The target was the preprotein translocase subunit SecD from Acetobacter indonesiensis, or possibly one domain of it.

Target sequence: MLQDDQNQLEINGTFYRKGTIAAFLRNAHFWCQDTVPPDQKQALTQTLQELTPALATLGVFDVFEIRDERLRALVSKVINQGAEPV

Starting binder, an 86-residue minibinder: SEAKTRMLAKIILQEFLDQPQVLEDMVGSVSTPKEAKEDLKHIQAIKEGHYTKEAIKGVIEIITKVLKKVFPKGVEEFREAMLALV

Structure prediction before any mutation:
Amino acid sequence: MLQDDQNQLEINGTFYRKGTIAAFLRNAHFWCQDTVPPDQKQALTQTLQELTPALATLGVFDVFEIRDERLRALVSKVINQGAEPV
Amino acid sequence: SEAKTRMLAKIILQEFLDQPQVLEDMVGSVSTPKEAKEDLKHIQAIKEGHYTKEAIKGVIEIITKVLKKVFPKGVEEFREAMLALV
């Protein structure tokens, strides 16, 4: 609990928890593999979508470009729908 | 920008040092068997709280391999930025 305030940031209305970039990279790595079972890929997809706004606000996608075209499309859709209804 | 790169490099390095298990989960797919032996040694040192320059530099090399799998460009600048923090 000591580090909650130091491990969490709010940027433009999006919470950033320390570890979010590492989690994105891990989920992206496995998501891109063709051998992932469909139910696990669904979970990876949901996690990637949840993590994307914080990474975008931090400027990760301003510095890097995603290699995998399918993953890039997923991320771009989330970023473009940042104001979408809940 | 170079300032954004340095900020993200600090964040990314700190996240993986705080969560070495995330790197360990990916070693088998980002490293050759020979590289994995050394990579796991560095990860184990970090897990034990031994933040030596050798262990941190070894972790930076693992992070670099992970970044290269997801992002095709810009990774060498990040590697140098992370090394500059050591």

The site comprised a target helix bearing A22, L25, R26, H29 and F30, the loop leading into it, and a neighbouring stretch from L58 to R67 that ran from helix into loop. The binder met it mainly with helices 1, 2 and 4 and the loop after helix 4. All structures and binding outcomes here were computed, not measured.

## Variant 1: L8->M and K68->E

In the starting binder, L8 of helix 1 rested against target L58, V60 and V63, while K68 of helix 4 made a backbone hydrogen bond to target R67. In summary, the pair was a predicted setback, and the starting design remained the incumbent. M8 lost target V63, and E68 held no steady contact. Either loss could have contributed.

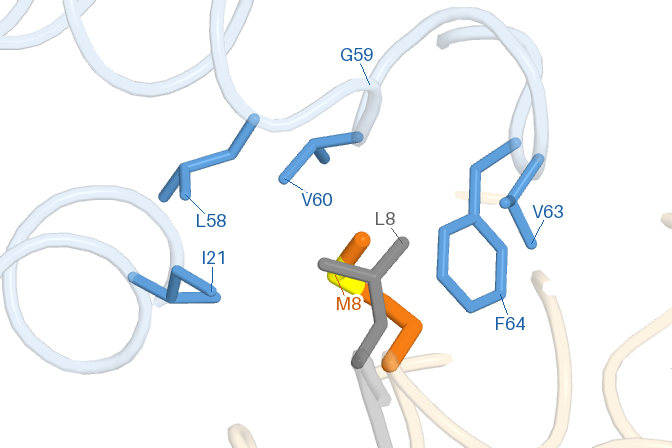
Binder L8->M is shown near target L58, V60 and V63, with the old side chain gray, the new one orange and target residues blue. Only one of the repeated predictions is pictured each time, with dashes for its possible hydrogen bonds; the text counts only contacts that most of the models share.

## Variant 2: D18->Y and S29->N

Binder D18 in helix 1 had no steady partner, and S29 in helix 2 hydrogen-bonded to target H29. Against the incumbent, this variant likely tied on predicted binding and was not kept. Y18 gained a hydrogen bond to target N7, while N29 touched target H29 without bonding to it. The gain may have offset the loss.

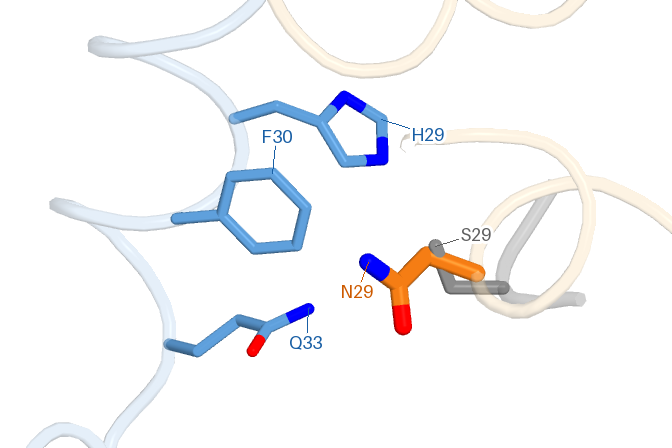
Binder S29->N is shown with target H29, F30 and Q33.

## Variant 3: E15->Q and Q19->D

Binder E15 in helix 1 hydrogen-bonded to target Y16 and to the target backbone from G19 to A22. Binder loop residue Q19 only grazed target K18 and G19. My read was probably no real difference in modelled affinity, so the incumbent stayed.

Q15 kept the bonds to target T20, I21 and A22 but lost the others, and D19 made no lasting contact. The first turn of a helix exposes backbone NH groups, and a neutral amide apparently satisfied them about as well as a carboxylate.

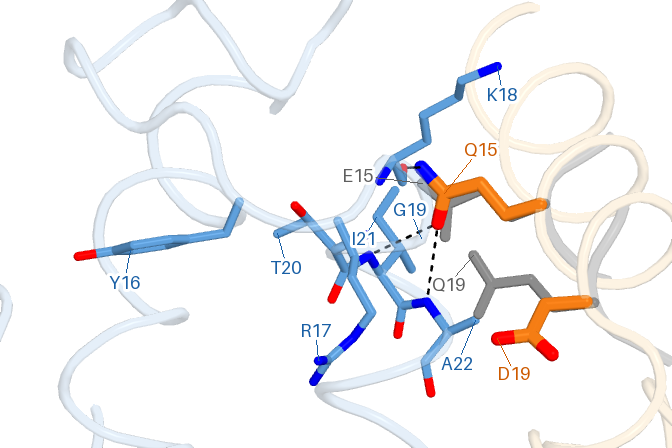
Binder E15->Q and Q19->D are shown along target Y16 through A22.

## Variant 4: K4->L and F78->A

Binder K4 in helix 1 lay against target G59 and V63, and F78 in helix 5 against target F64. For binding, the pair was predicted to be neutral, and the incumbent stood. Both new residues kept those partners, while binder T5 reached target V63 and binder I12 reached target F64. This added packing may have compensated for the missing ring.

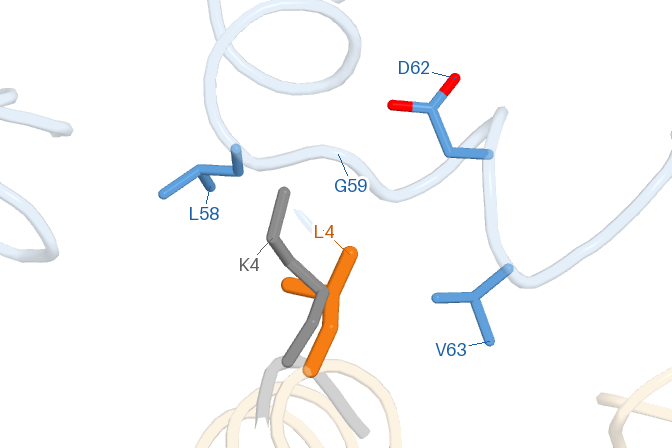
Binder K4->L is shown with target G59, D62 and V63.

## Variant 5: L8->T and D25->A

Binder L8 sat on target L58, V60 and V63, whereas D25 in helix 2 merely brushed target R26 and F30. The computed result was a setback, and both substitutions were dropped. T8 only skimmed target V63 and F64, and A25 stayed marginal at target F30. Threonine was plausibly too short and polar for that hydrophobic patch, though its effect was not isolated.

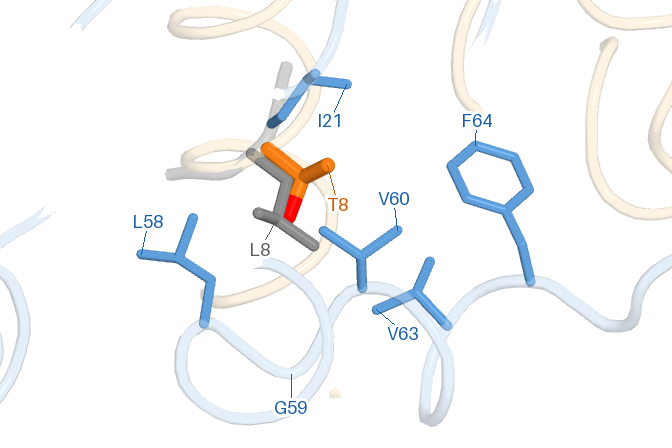
Binder L8->T is shown with target L58, V60, V63 and F64.

## Variant 6: E15->Q and P72->G

Binder E15 capped the start of the target helix, and P72, in the loop after helix 4, leaned on target R67. This variant likely beat the incumbent on predicted binding, and both substitutions were carried forward.

Q15 again bonded to the backbone of target T20, I21 and A22, and G72 formed a backbone-to-backbone hydrogen bond with target E65. Binder V70 also gained target H29, and binder V75 gained target F64. Glycine offers flexibility and a backbone NH that proline lacks, which may have helped the loops pair, although neither substitution was tested alone.

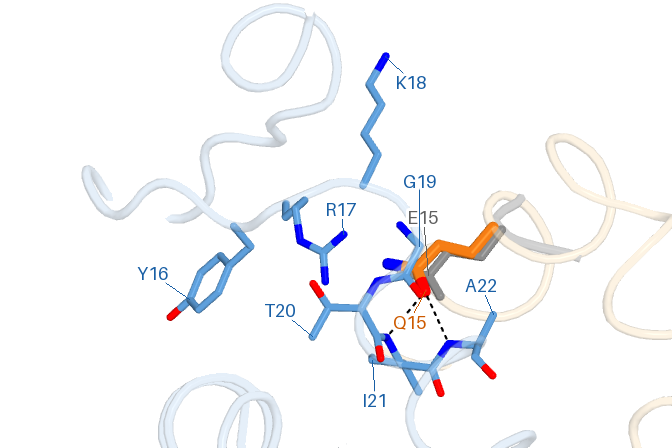
Binder E15->Q is shown with target G19, T20, I21 and A22.

## Variant 7: S29->P and F71->R

Binder S29 hydrogen-bonded to target H29, and binder loop residue F71 nestled among target L25, F64, E65 and I66. I read this as probably a large loss in predicted affinity, and it was discarded.

P29 touched target H29 and F30 without the hydrogen bond. R71 bonded to the backbone of target V63 but packed only on F64, which binder V75 and F78 no longer reached. A charge in a hydrophobic site and a proline in a helix were both plausible costs.

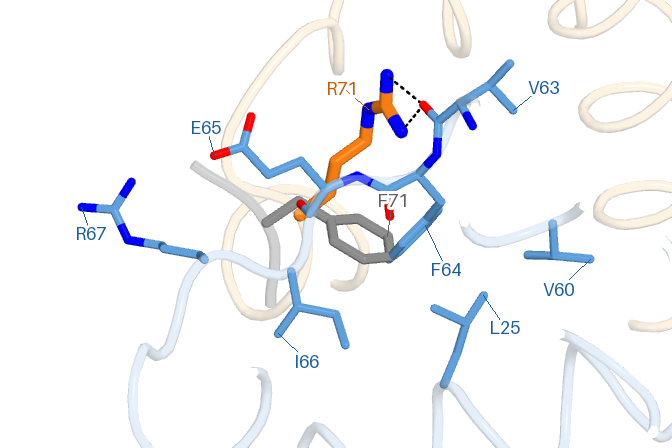
Binder F71->R is shown with target L25, V63, F64 and I66.

## Variant 8: D25->A and S29->T

Binder D25 made glancing contact with target F30, and S29 bonded to target H29. The expected effect on binding was neutral, leaving the incumbent in place. A25 remained peripheral, while T29 kept the hydrogen bond and, along with binder V30, packed against target H29. Threonine's hydroxyl probably stood in for serine's.

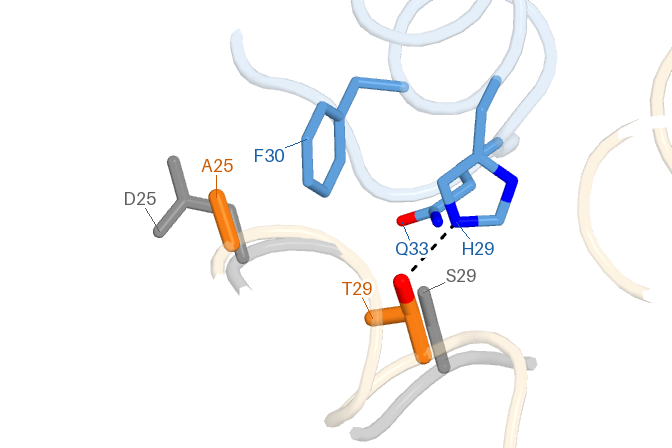
Binder S29->T and D25->A are shown with target H29, F30 and Q33.

## Variant 9: Q15->A and V30->N

Binder Q15 touched target G19 and bonded to the backbone of T20 through A22, while binder V30 in helix 2 hardly reached target H29. The prediction amounted to a setback, so neither was kept. A15 only brushed target K18 and A22, N30 remained marginal, and binder V70 lost target H29. Alanine's methyl group cannot cap a helix, a likely cost, though N30 may have shared the blame.

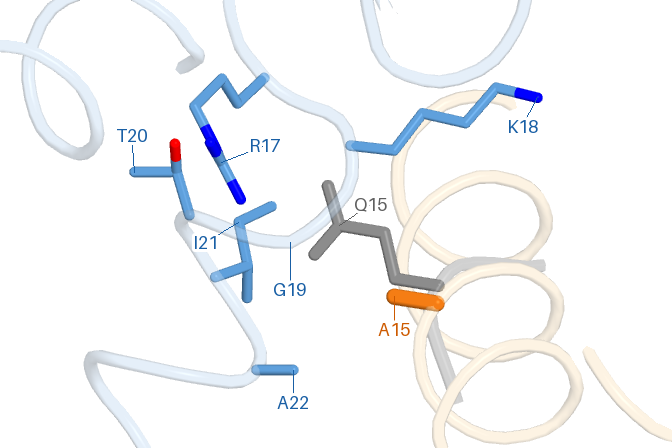
Binder Q15->A is shown with target K18 through A22.

## Variant 10: L8->W and K68->E

In the incumbent, L8 contacted target V60 and V63, and K68 made its backbone bond to target R67. The variant likely tied on computed binding and was set aside.

W8 spread over target I21, L58, V60 and V63, and E68 kept the backbone bond. Elsewhere, gains such as a bond from binder S29 to target Q33 came with lost packing on target F64 and E65. The patch evidently had room for a larger hydrophobe, with no net benefit in this pairing.

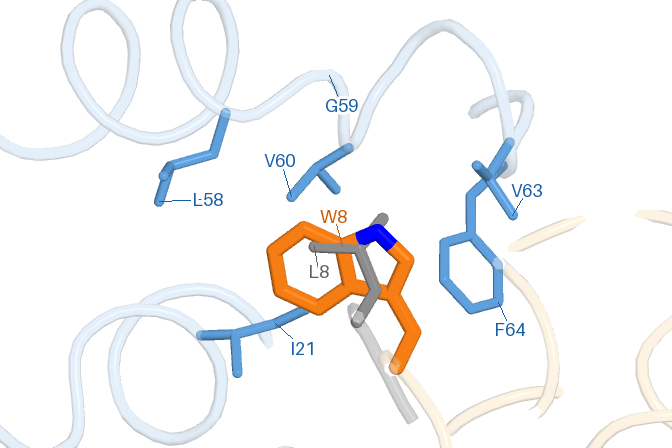
Binder L8->W is shown with target I21, L58, V60 and V63.

## Variant 11: F71->W and G74->V

Binder F71 touched target L25, F64, E65 and I66, and G74 in the same loop skirted target V63 and F64. My read was probably no real change in predicted affinity, and the incumbent held. W71 gave up target E65 but added F24, V60 and F61. V74 settled on target V63 and F64, while binder V75 lost F64. The broader contacts did not explain the tie.

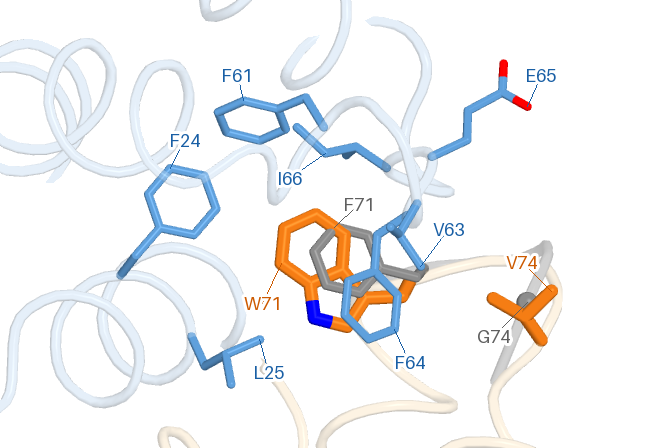
Binder F71->W and G74->V are shown with target F24, L25, F61, V63 and F64.

## Variant 12: Q19->F and K69->S

Binder Q19 lay at the fringe of target K18 and G19, and K69 in helix 4 rested on target H29. For binding, the pair was predicted to be beneficial, and it became the incumbent.

F19 packed against target K18 and G19, and S69 added a hydrogen bond to target H29. Binder Q15, S29 and V66 gained packing on target I21, H29 and L25, respectively. A ring covering the target loop and a short hydroxyl meeting the histidine could each have helped.

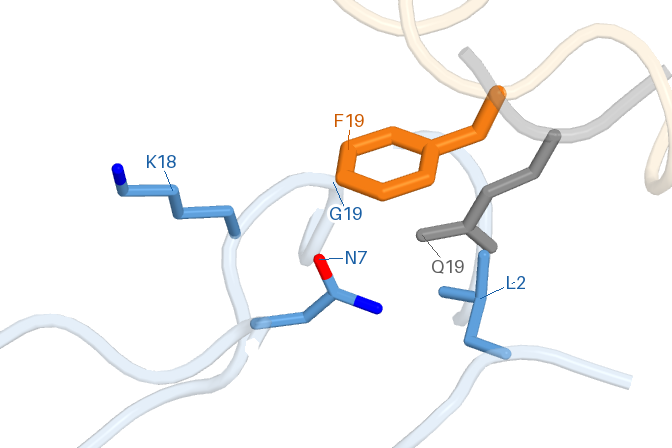
Binder Q19->F is shown with target L2, N7, K18 and G19.

## Variant 13: Q15->D and V70->I

Binder Q15 capped target T20 through A22. Binder V70 in helix 4 touched target L25, A28 and H29 and paired with the backbone of R67. In sum, this was a neutral change in the predictions and was not adopted.

D15 extended the cap to target G19, and I70 kept valine's contacts, but binder S29, V66 and S69 lost some packing. Both substitutions preserved the relevant chemistry, which probably accounted for the tie.

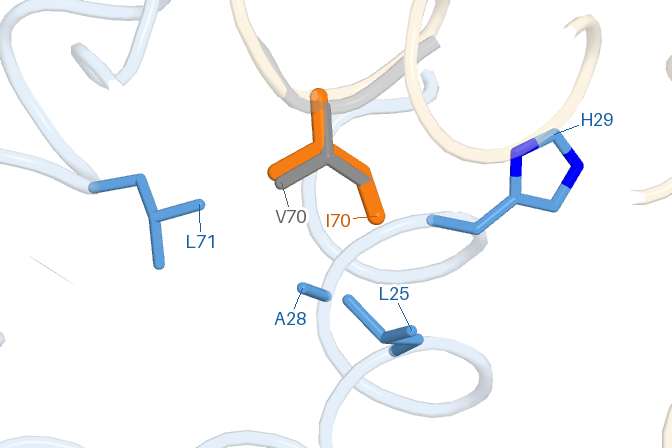
Binder V70->I is shown with target L25, A28, H29 and L71.

## Variant 14: M26->E and F78->Y

Binder M26 in helix 2 spanned target R26, H29 and F30, and F78 touched target F64. Against the incumbent, this variant likely lost heavily on predicted binding and was rejected.

E26 retained only target R26, while Y78 added target V63. Binder D25 gained a salt bridge to target R26, but binder S29 lost its bond to target H29 and binder K4 left target V63. Glutamate was probably a poor substitute for methionine against the target's rings, though a cost from Y78 could not be excluded.

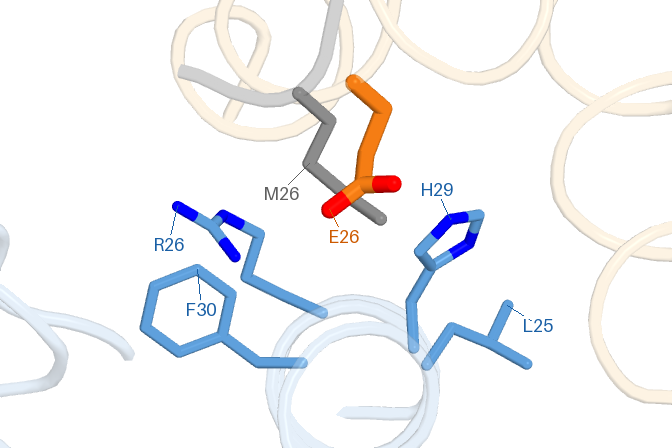
Binder M26->E is shown with target R26, H29 and F30.

## Variant 15: L67->M and F71->Y

Binder L67 in helix 4 and F71 both lay against target L25 and F64, with F71 also reaching target E65 and I66. I read the pair as a probable loss in modelled affinity, and the incumbent remained. M67 kept its partners, Y71 lost target E65, and binder S29 and S69 stopped packing on target H29. Burying a hydroxyl or immobilizing a more flexible side chain may have carried a penalty.

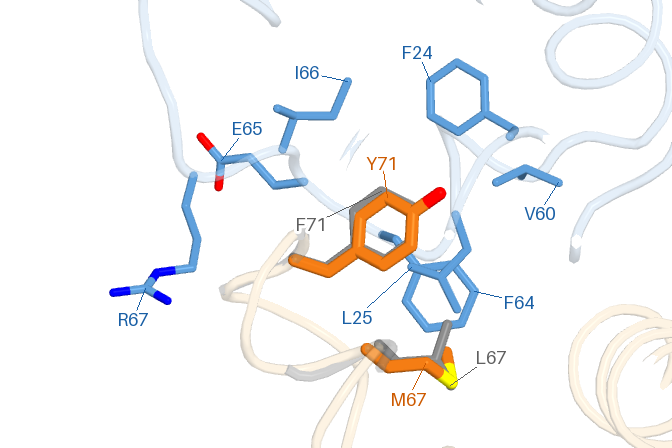
Binder F71->Y and L67->M are shown with target L25, F64, E65 and I66.

## Variant 16: F16->I and Q21->F

Binder F16 in helix 1 covered target A22 and L25, while Q21 in helix 2 had no steady partner. The pair was computed to be detrimental to binding and was dropped.

I16 scarcely reached target A22, and F21 found no lasting contact. Binder K4 lost target G59 and D62, and binder Q15 lost its bond to target T20, although binder D25 gained a salt bridge to target R26. Isoleucine may have lacked the ring's reach, but the two substitutions were not separated.

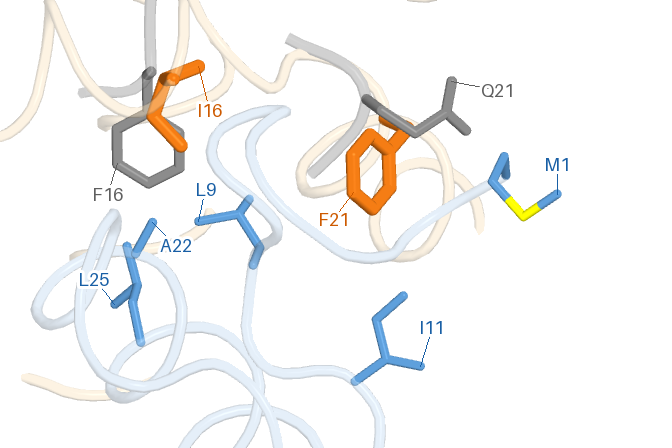
Binder F16->I and Q21->F are shown with target A22 and L25.

## Variant 17: K4->L and F78->A

This pair returned on an incumbent whose K4 touched target G59 and V63 and formed a salt bridge with target D62. Binder F78 still lay on target F64. In summary, it was a predicted improvement, and both substitutions were kept.

L4 and A78 retained the packing, without the salt bridge. Binder T5 and I12 again reached target V63 and F64, while binder V66 lost target L25. Unlike in variant 4, binder K73 gained a backbone-to-backbone hydrogen bond with target E65. Perhaps the loop, now carrying G72, could settle closer once these side chains changed.

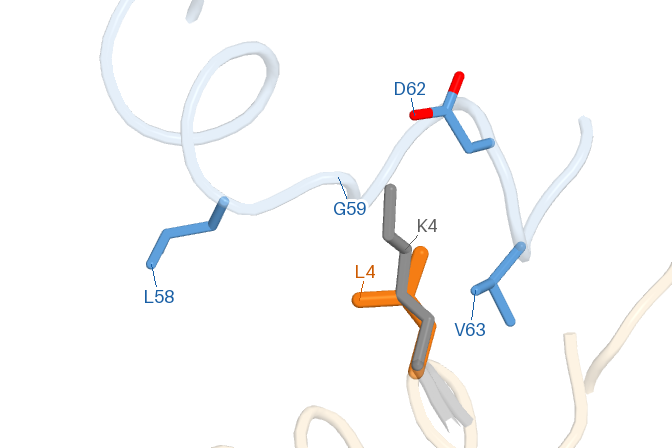
Binder K4->L is shown with target L58, G59, D62 and V63.

## The resulting design

Variant 17 was the best overall, carrying K4->L, E15->Q, Q19->F, K69->S, P72->G and F78->A. Its predicted binding was far better than the starting design's, and its interface was modelled with confidence.

Final sequence: SEALTRMLAKIILQQFLDFPQVLEDMVGSVSTPKEAKEDLKHIQAIKEGHYTKEAIKGVIEIITKVLKSVFGKGVEEAREAMLALV

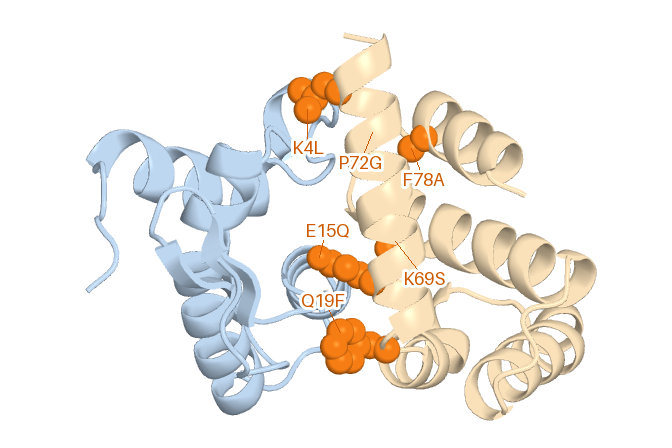
The whole final complex is shown with the target pale blue, the binder pale orange and side chains that differ from the start as orange spheres.

## What the target wanted

Because substitutions came in pairs, preferences at single positions remained inferences. The predictions favored a hydrophobic core: binder L8 on target L58, V60 and V63, binder F16 on target A22 and L25, binder M26 on target H29 and F30, and binder L67, V70 and F71 around target L25. Tryptophan at binder position 8 or 71 and isoleucine at 70 were tolerated without evident gain.

Around that core, they favored a hydrogen-bond acceptor at binder position 15 (Q, E or D) to cap the target helix, and small polar side chains at 29 and 69 facing target H29. The best design also placed F19 over target K18 and G19 and paired its backbone around G72 with target E65 and R67. Binder L4 and A78 were favored together only in the later background.

The predictions argued against charge at binder positions 26 and 71, proline at 29, methionine or threonine at 8, alanine at 15, isoleucine at 16, and tyrosine at 71 combined with methionine at 67.